# Tuning an antibody Fv against Salmonella typhi TusC

The most distinctive residue at this site on TusC is a helical arginine, met by both an aspartate and a phenylalanine from the antibody. All structures and effects on binding here come from computation, not experiment.

Target: MKRIAFVFSTAPHGSASGREGLDALLATSALTEALGVFFISDGVFQLLPGQKPDAVLARDYIATFKLFDLYDIDQCWICAASLRERGLENVNFVVNATPLEPVALRRELGNYDVILRF

Starting Fv: VH: QVQLVQSGAEVKKPGASVKVSCKASGYTFTDYYMHWVRQAPGQGLEWMGYIDPKDGKTKYHQNFKDRVTMTRDTSISTAYMELSRLRSDDTAVYYCARESSSGDESADLAYWGQGTTVTVSS VL: DIVMSQSPSSLSASVGDRVTITCKSSQSLLDEFSGKNLLAWYQQKPGKSPKLLIYWASTLQSGVPDRFSGSGSGTDFTLTISSLQPEDFATYYCQQDLTLWTFGQGTKLEIK

Structure prediction before any mutation:
């Protein structure tokens, strides 16, 4: 069985990328549990509570990240270095993501056969 | 002071196996990944794989995946590399090498054993 | 696997010369997690284990003389020895660890 990684690297504003990634993740989670979710760089902003959704198409997709427990998405990682660079080390996120340093993230990502970036 | 001391030279026939040991001292053995790298005579360096001594999980280069087994014994701070079904082109110096940090900086190889010469002759 | 190509395969130089060795990777070595280029340089003298000189393309390892320097990004990297010393006679390897650990084929530096 192929393991699939979903990597979020862009901020939630002005782009459909985060929504497209979330939709693909949730659809895939209905078919397999062999998946992992990674938040790096500006993608860490996807998880902030109280996000102001951009434009017409961005409505409420941030709230959908809160459904991770319902969909049994429990392999969720966030880049600790990205958090420090952005001053977000003490912020409560909408999902439980385990902070990892860059080397550990690369090792974890190396356990996946397919990498999808958003 | 970090030190990696490897077992002595080995002479083997084709089809045999060899097991090289690497005894670590001067640091907490389970905190750092251990790699194995070999070098055929007159040739460059070839990465074989690594082991996490904490839980024994391994990653092997595809070229060795069918023939290599990396293990460790945490009670004596020793890593092992076993290569089976030896061929003449497995003749090389085999090195153990430790990562420079415990996973929060770089994964470069700052500390090396002295090397173990394995000769495979028909 | 990422292929690492070094140039030249060998060179001869005199003490005091400025020496440059290049390394080219088949794909970018920029790590999206750390923002670092995951390129290291090693020195190996005959009969000895490799010695780490430089990591993250340009960061000097502790205890390495500052006549050694590294530069480059993406796919093109350079090791420079600003004033060659007799003890610098060795083979030099570049190495990436973005995916697996792969080494260049080596550059043998001989002192004239």
């Amino acid at each position: 069985m192929k393991r699939i990684a979903f990597v979020f690297s862009t901020a939630p504003h002005g782009s459909a990328s985060g929504r497209e990634g979330l939709d693909a993740l949730l659809a895939t989670s209905a078919l397999t549990e062999a998946l992992g979710v990674f938040f790096i760089s500006d993608g860490v902003f996807q998880l902030l509570p109280g996000q102001k959704p951009d434009a017409v198409l961005a409505r409420d997709y941030i709230a959908t990240f809160k459904l991770f427990d319902l969909y049994d998405i429990d392999q969720c990682w966030i880049c600790a270095a990205s958090l420090r660079e952005r001053g977000l080390e003490n912020v409560n996120f909408v999902v439980n993501a385990t902070p990892l340093e860059p080397v550990a993230l690369r090792r974890e990502l190396g356990n996946y056969d397919v990498i999808l970036r958003f | 002071q970090v030190q990696l001391v490897q077992s002595g030279a080995e002479v083997k026939k084709p089809g045999a196996s060899v097991k090289v040991s690497c005894k670590a001292s001067g640091y907490t053995f389970t905190d750092y990944y251990m790699h194995w790298v070999r070098q055929a005579p007159g040739q460059g360096l070839e990465w074989m794989g690594y082991i996490d001594p904490k839980d024994g999980k391994t990653k092997y280069h595809q070229n060795f995946k069918d023939r290599v087994t990396m293990t460790r014994d945490t009670s004596i701070s020793t890593a092992y590399m076993e290569l089976s079904r030896l061929r003449s082109d497995d003749t090389a110096v085999y090195y153990c090498a430790r990562e420079s940090s415990s996973g929060d900086e770089s994964a470069d190889l700052a500390y090396w054993g002295q090397g173990t010469t394995v000769t495979v002759s028909s | 696997d990422i292929v690492m190509s070094q140039s030249p395969s060998s060179l001869s130089a005199s003490v005091g010369d400025r020496v440059t060795i290049t390394c080219k990777s088949s794909q970018s070595l920029l790590d999206e997690f750390s923002g670092k280029n995951l390129l290291a340089w090693y020195q190996q003298k005959p009969g000895k284990s490799p010695k780490l000189l430089i990591y993250w393309a340009s960061t000097l390892q502790s205890g390495v003389p500052d006549r050694f320097s590294g530069s480059g990004s993406g796919t093109d990297f350079t090791l420079t020895i600003s004033s060659l010393q007799p003890e610098d006679f060795a083979t030099y390897y570049c190495q990436q660890d973005l995916t697996l650990w792969t080494f260049g084929q080596g550059t043998k530096l001989e002192i004239k």

HC and LC mark the antibody's heavy and light chains, each numbered sequentially; residues without a chain label belong to TusC. That arginine is R106, its partners are LC D31 and LC F33, and neighbouring R107 pairs with HC E99. Each mutant is compared with the reference, the best design so far.

## 1. HC S102K, D104G and E105T

In CDR-H3, HC S102 has no stable contact, HC D104 rests against E101, and HC E105 grazes V103. The mutant is predicted to boost binding and becomes the reference.

HC G104 makes a backbone-to-backbone hydrogen bond with V103, HC A107 packs against V103, and HC T105 meets E101, although HC K59 loses its bond to G110. Glycine's flexibility may let the loop settle closer.

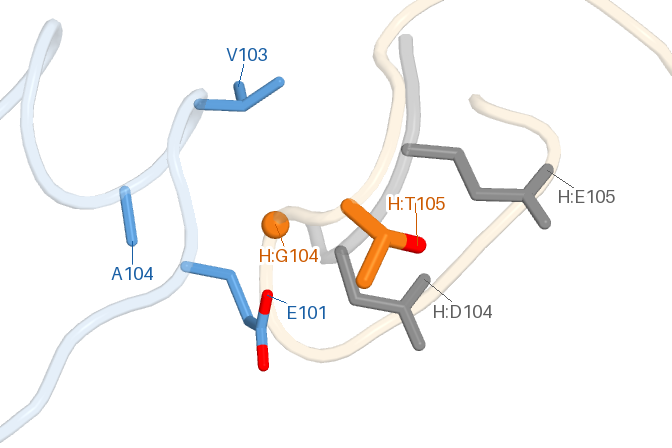
HC D104G and E105T near E101, V103 and A104, with old side chains gray, new ones orange and target residues blue. In every panel, a dashed line is a polar contact in that particular model; some don't hold up in repeat predictions, and the text doesn't count them.

## 2. HC Y33W and A107W

HC Y33 lies against R107, and HC A107 against V103. The modelled interface deteriorates sharply. No reliable pose emerges, perhaps because two tryptophans cannot fit.

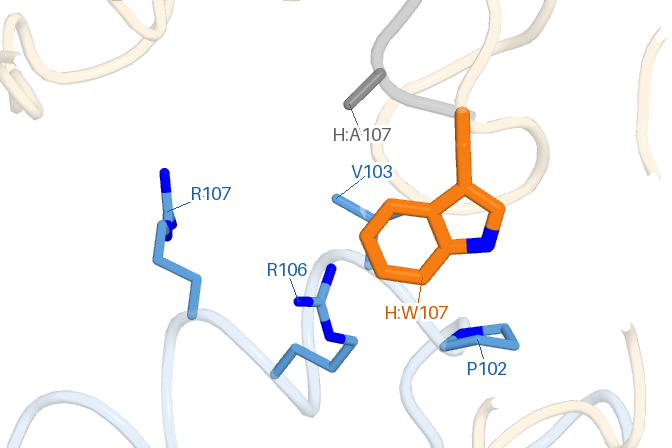
HC A107W beside P102, V103, R106 and R107.

## 3. HC G103N with LC S34V and L38Q

HC G103 brushes E101 and A104, LC S34 sits against P102, and LC L38 now just reaches R106. This mutant is far inferior by the score. Its placement is too uncertain for contacts to explain why.

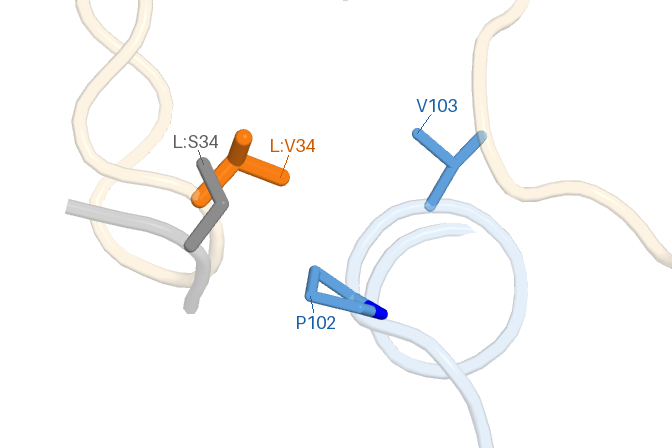
LC S34V beside P102 and V103.

## 4. LC L38V and W101A

LC L38 and LC W101 lightly touch R106 and R107, respectively. Shrinking both is expected to reduce affinity.

LC V38 still grazes R106, but LC A101 has no lasting contact and LC E32 leaves I40, despite new hydrogen bonds elsewhere. The tryptophan may support the surrounding loops.

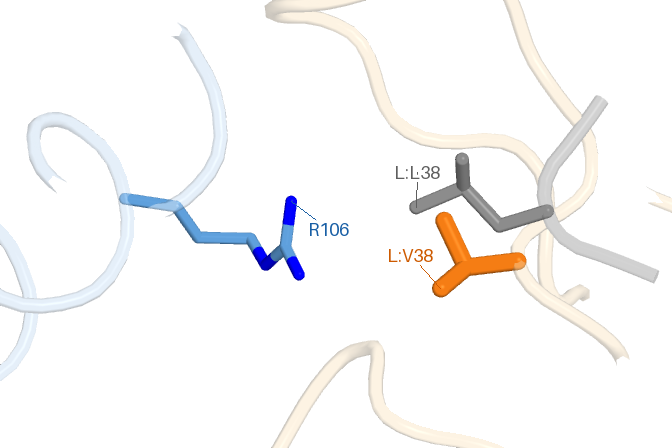
LC L38V next to R106.

## 5. HC Y33K and H35Y

Both CDR-H1 residues face R107, HC Y33 closely and HC H35 marginally. The pair is predicted to diminish binding greatly. There is no dependable pose; a lysine facing arginine could be repulsive, and the tyrosine could crowd its neighbours.

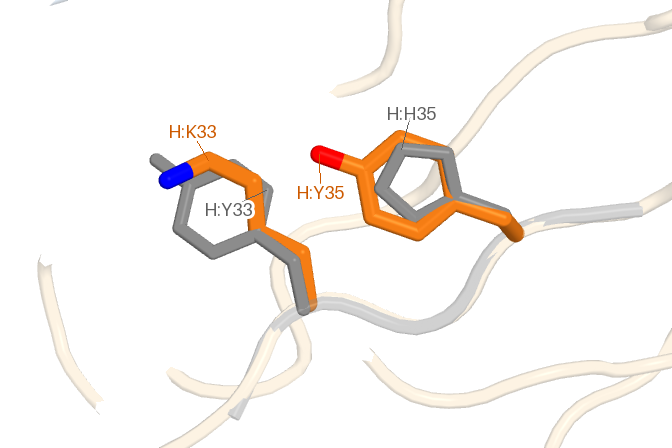
HC Y33K and H35Y, with the old binder overlaid on the new pose.

## 6. HC T105E with LC L38V

HC T105 contacts E101, while LC L38 skims R106. The modelled interface improves, and both edits carry forward.

The restored glutamate forms a salt bridge with R84, which plausibly outweighs its closeness to negatively charged E101. LC V38 remains peripheral, while LC D97 gains a salt bridge and a backbone hydrogen bond with R106.

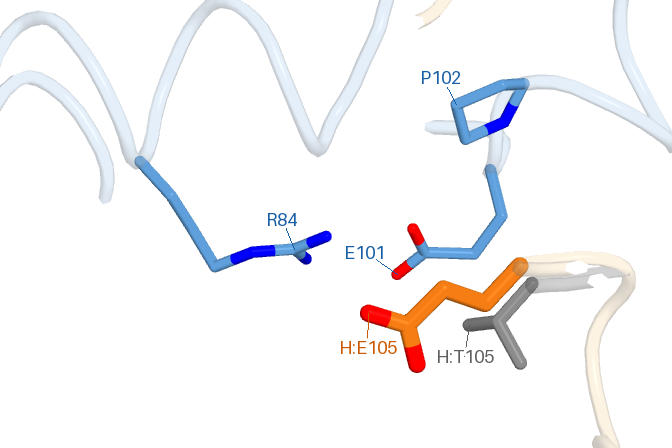
HC T105E among R84, E101 and P102.

## 7. HC G103T with LC D97E

HC G103 grazes E101 and A104; LC D97, in CDR-L3, holds R106 as just described. The result is inferior by the score.

LC E97 keeps only the backbone bond. R107 trades HC Y50 and HC E99 for bonds with HC Y33 and HC D52, possibly a poor exchange.

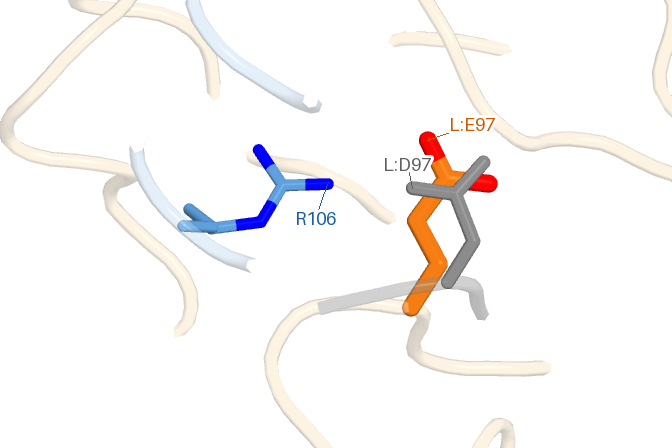
LC D97E beside R106.

## 8. HC G104M with LC D31Q

HC G104 bonds to the V103 backbone, and LC D31 forms a salt bridge with R106. These edits are expected to reduce affinity severely. The pose is unresolved, but stiffening the loop and removing an arginine's countercharge are both plausible costs.

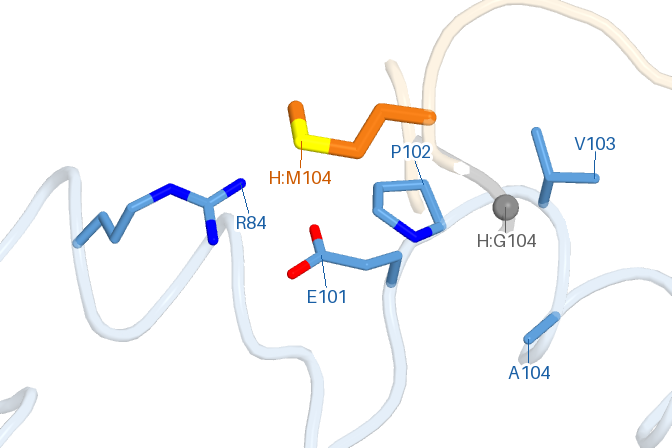
HC G104M with R84, E101, V103 and A104.

## 9. HC S106T with LC D97E

HC S106 lightly contacts V103, and LC D97 pairs with R106. This mutant is superior by the score and becomes the reference.

HC T106 stays marginal, and LC E97 again keeps the backbone bond without the salt bridge. The contacts do not explain the gain.

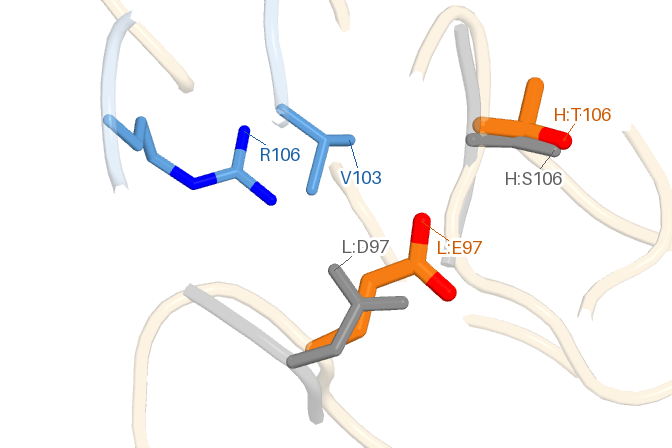
LC D97E and HC S106T with V103 and R106.

## 10. HC G103Q with LC L98E

HC G103 skims E101 and A104, as LC L98 does R106. The combination is predicted to diminish binding substantially.

HC Q103 adds no contact, while LC E98 gains a backbone hydrogen bond to R106. Neither explains the loss, but evidently another acid near arginine guarantees nothing.

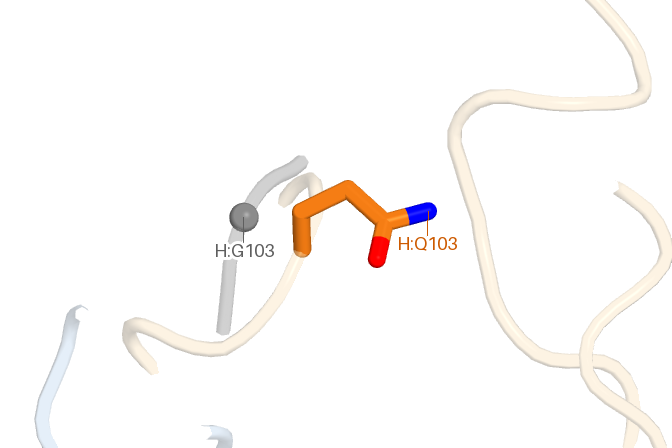
Close-up of HC G103Q.

## 11. HC D52N and G103T

HC D52, in CDR-H2, has no regular target partner, and HC G103 borders E101 and A104. The mutant is slightly inferior by the score. Contacts are essentially unchanged, leaving the cause unclear.

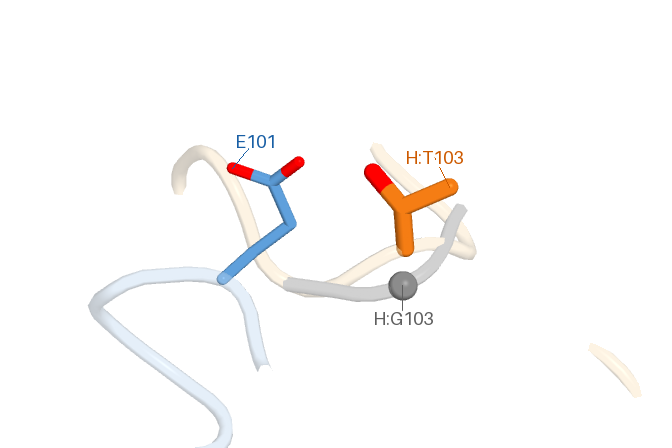
HC G103T near E101.

## 12. HC E105T and A107T with LC E97D

HC E105 pairs with R84, HC A107 rests on V103, and LC E97 hydrogen-bonds to R106. The modelled interface deteriorates greatly.

HC T107 still meets V103 and LC D97 regains its salt bridge, but HC T105 loses R84 and HC Y50 loses its hydrogen bond to R107. Those losses probably dominate.

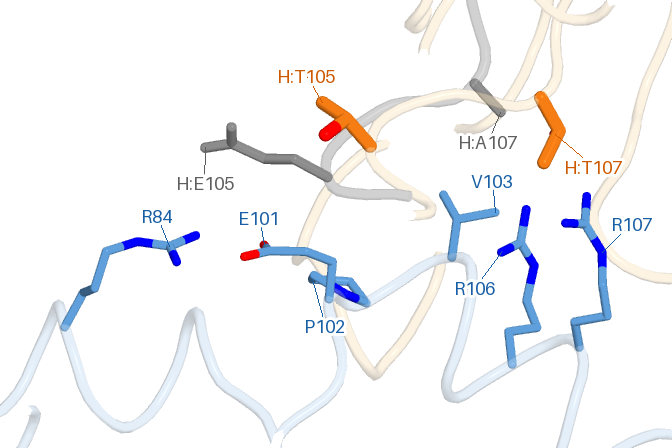
HC E105T and A107T with R84, E101, V103 and R107.

## 13. HC Y33F and E105D

HC Y33 leans on R107, and HC E105 reaches R84. These conservative edits are expected to reduce affinity.

HC F33 preserves the packing, but HC Y50 disengages from R107. HC D105 sits near E101 without bridging to R84, suggesting aspartate is too short to collect the attraction yet still suffers the repulsion.

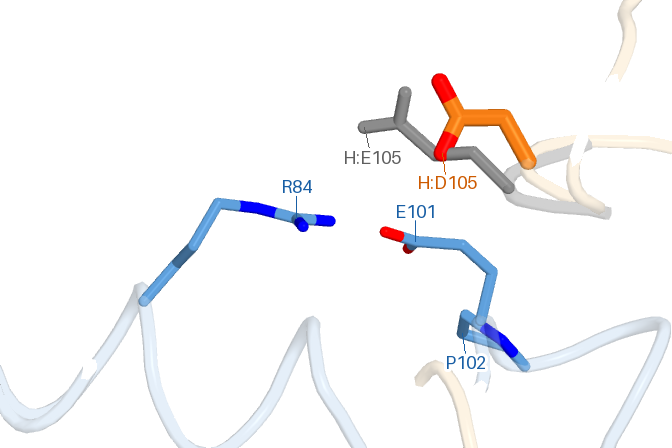
HC E105D with R84, E101 and P102.

## 14. HC G103T and A110V

HC G103 brushes E101 and A104, while HC A110 has no persistent target contact. The pair is expected to enhance affinity slightly and is kept.

Neither edit adds contacts. Since HC G103T also appeared in two inferior mutants, this may be a subtle, context-dependent effect on loop shape.

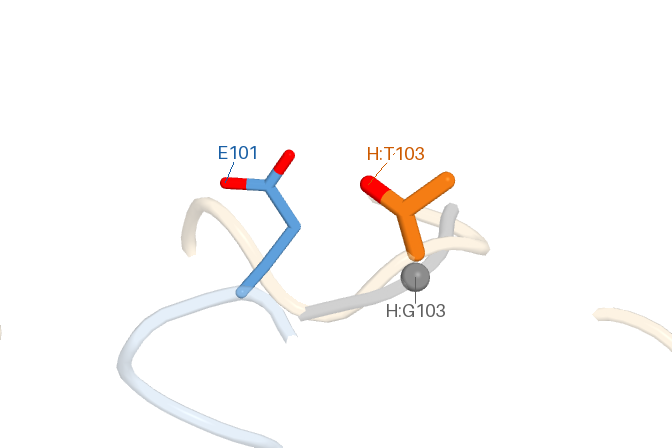
HC G103T alongside E101.

## 15. HC E105S and T106Y

HC E105 bridges to R84 and lies against E101; HC T106 grazes V103. The mutant is far inferior by the score.

HC S105 hydrogen-bonds to E101, and HC Y106 still hardly reaches V103. Losing the R84 salt bridge is again a likely cost, though it is never tested alone.

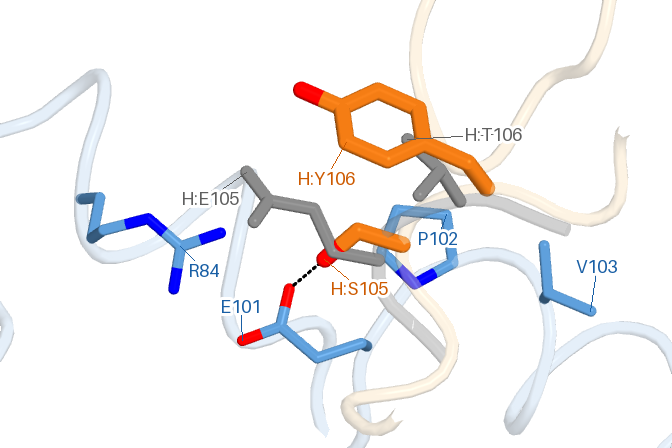
HC E105S and T106Y with R84, E101, P102 and V103.

## What the predictions favor

The best design is mutant 14: VH: QVQLVQSGAEVKKPGASVKVSCKASGYTFTDYYMHWVRQAPGQGLEWMGYIDPKDGKTKYHQNFKDRVTMTRDTSISTAYMELSRLRSDDTAVYYCARESSKTGETADLVYWGQGTTVTVSS VL: DIVMSQSPSSLSASVGDRVTITCKSSQSLLDEFSGKNVLAWYQQKPGKSPKLLIYWASTLQSGVPDRFSGSGSGTDFTLTISSLQPEDFATYYCQQELTLWTFGQGTKLEIK

It carries HC S102K, G103T, D104G, S106T and A110V, plus LC L38V and D97E. It is far superior to the start by the score, and its interface is predicted with moderate confidence.

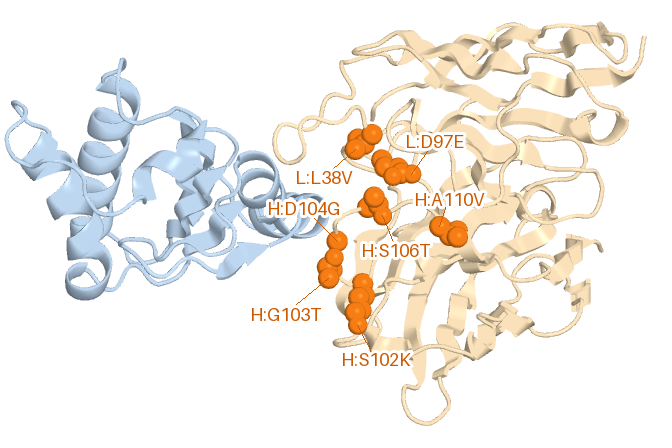
The final complex, with TusC pale blue, the Fv pale orange and side chains that differ from the start as orange spheres.

The predictions favor acids facing the target's arginines: HC E105 at R84, HC E99 at R107, LC D31 at R106 and LC E32 at R117. Aromatics supply packing, with HC Y33 and Y50 against R107, and LC F33 against I40, P102, L105, R106 and L109. Small residues suit the close approaches, with HC G104 and A107 at V103 and LC S34 at P102.

The predictions disfavor mutants that enlarge those small residues, shorten or neutralize HC E105, or put lysine at HC 33. Because edits always came in groups, and several contact residues were never varied, these preferences remain inferences.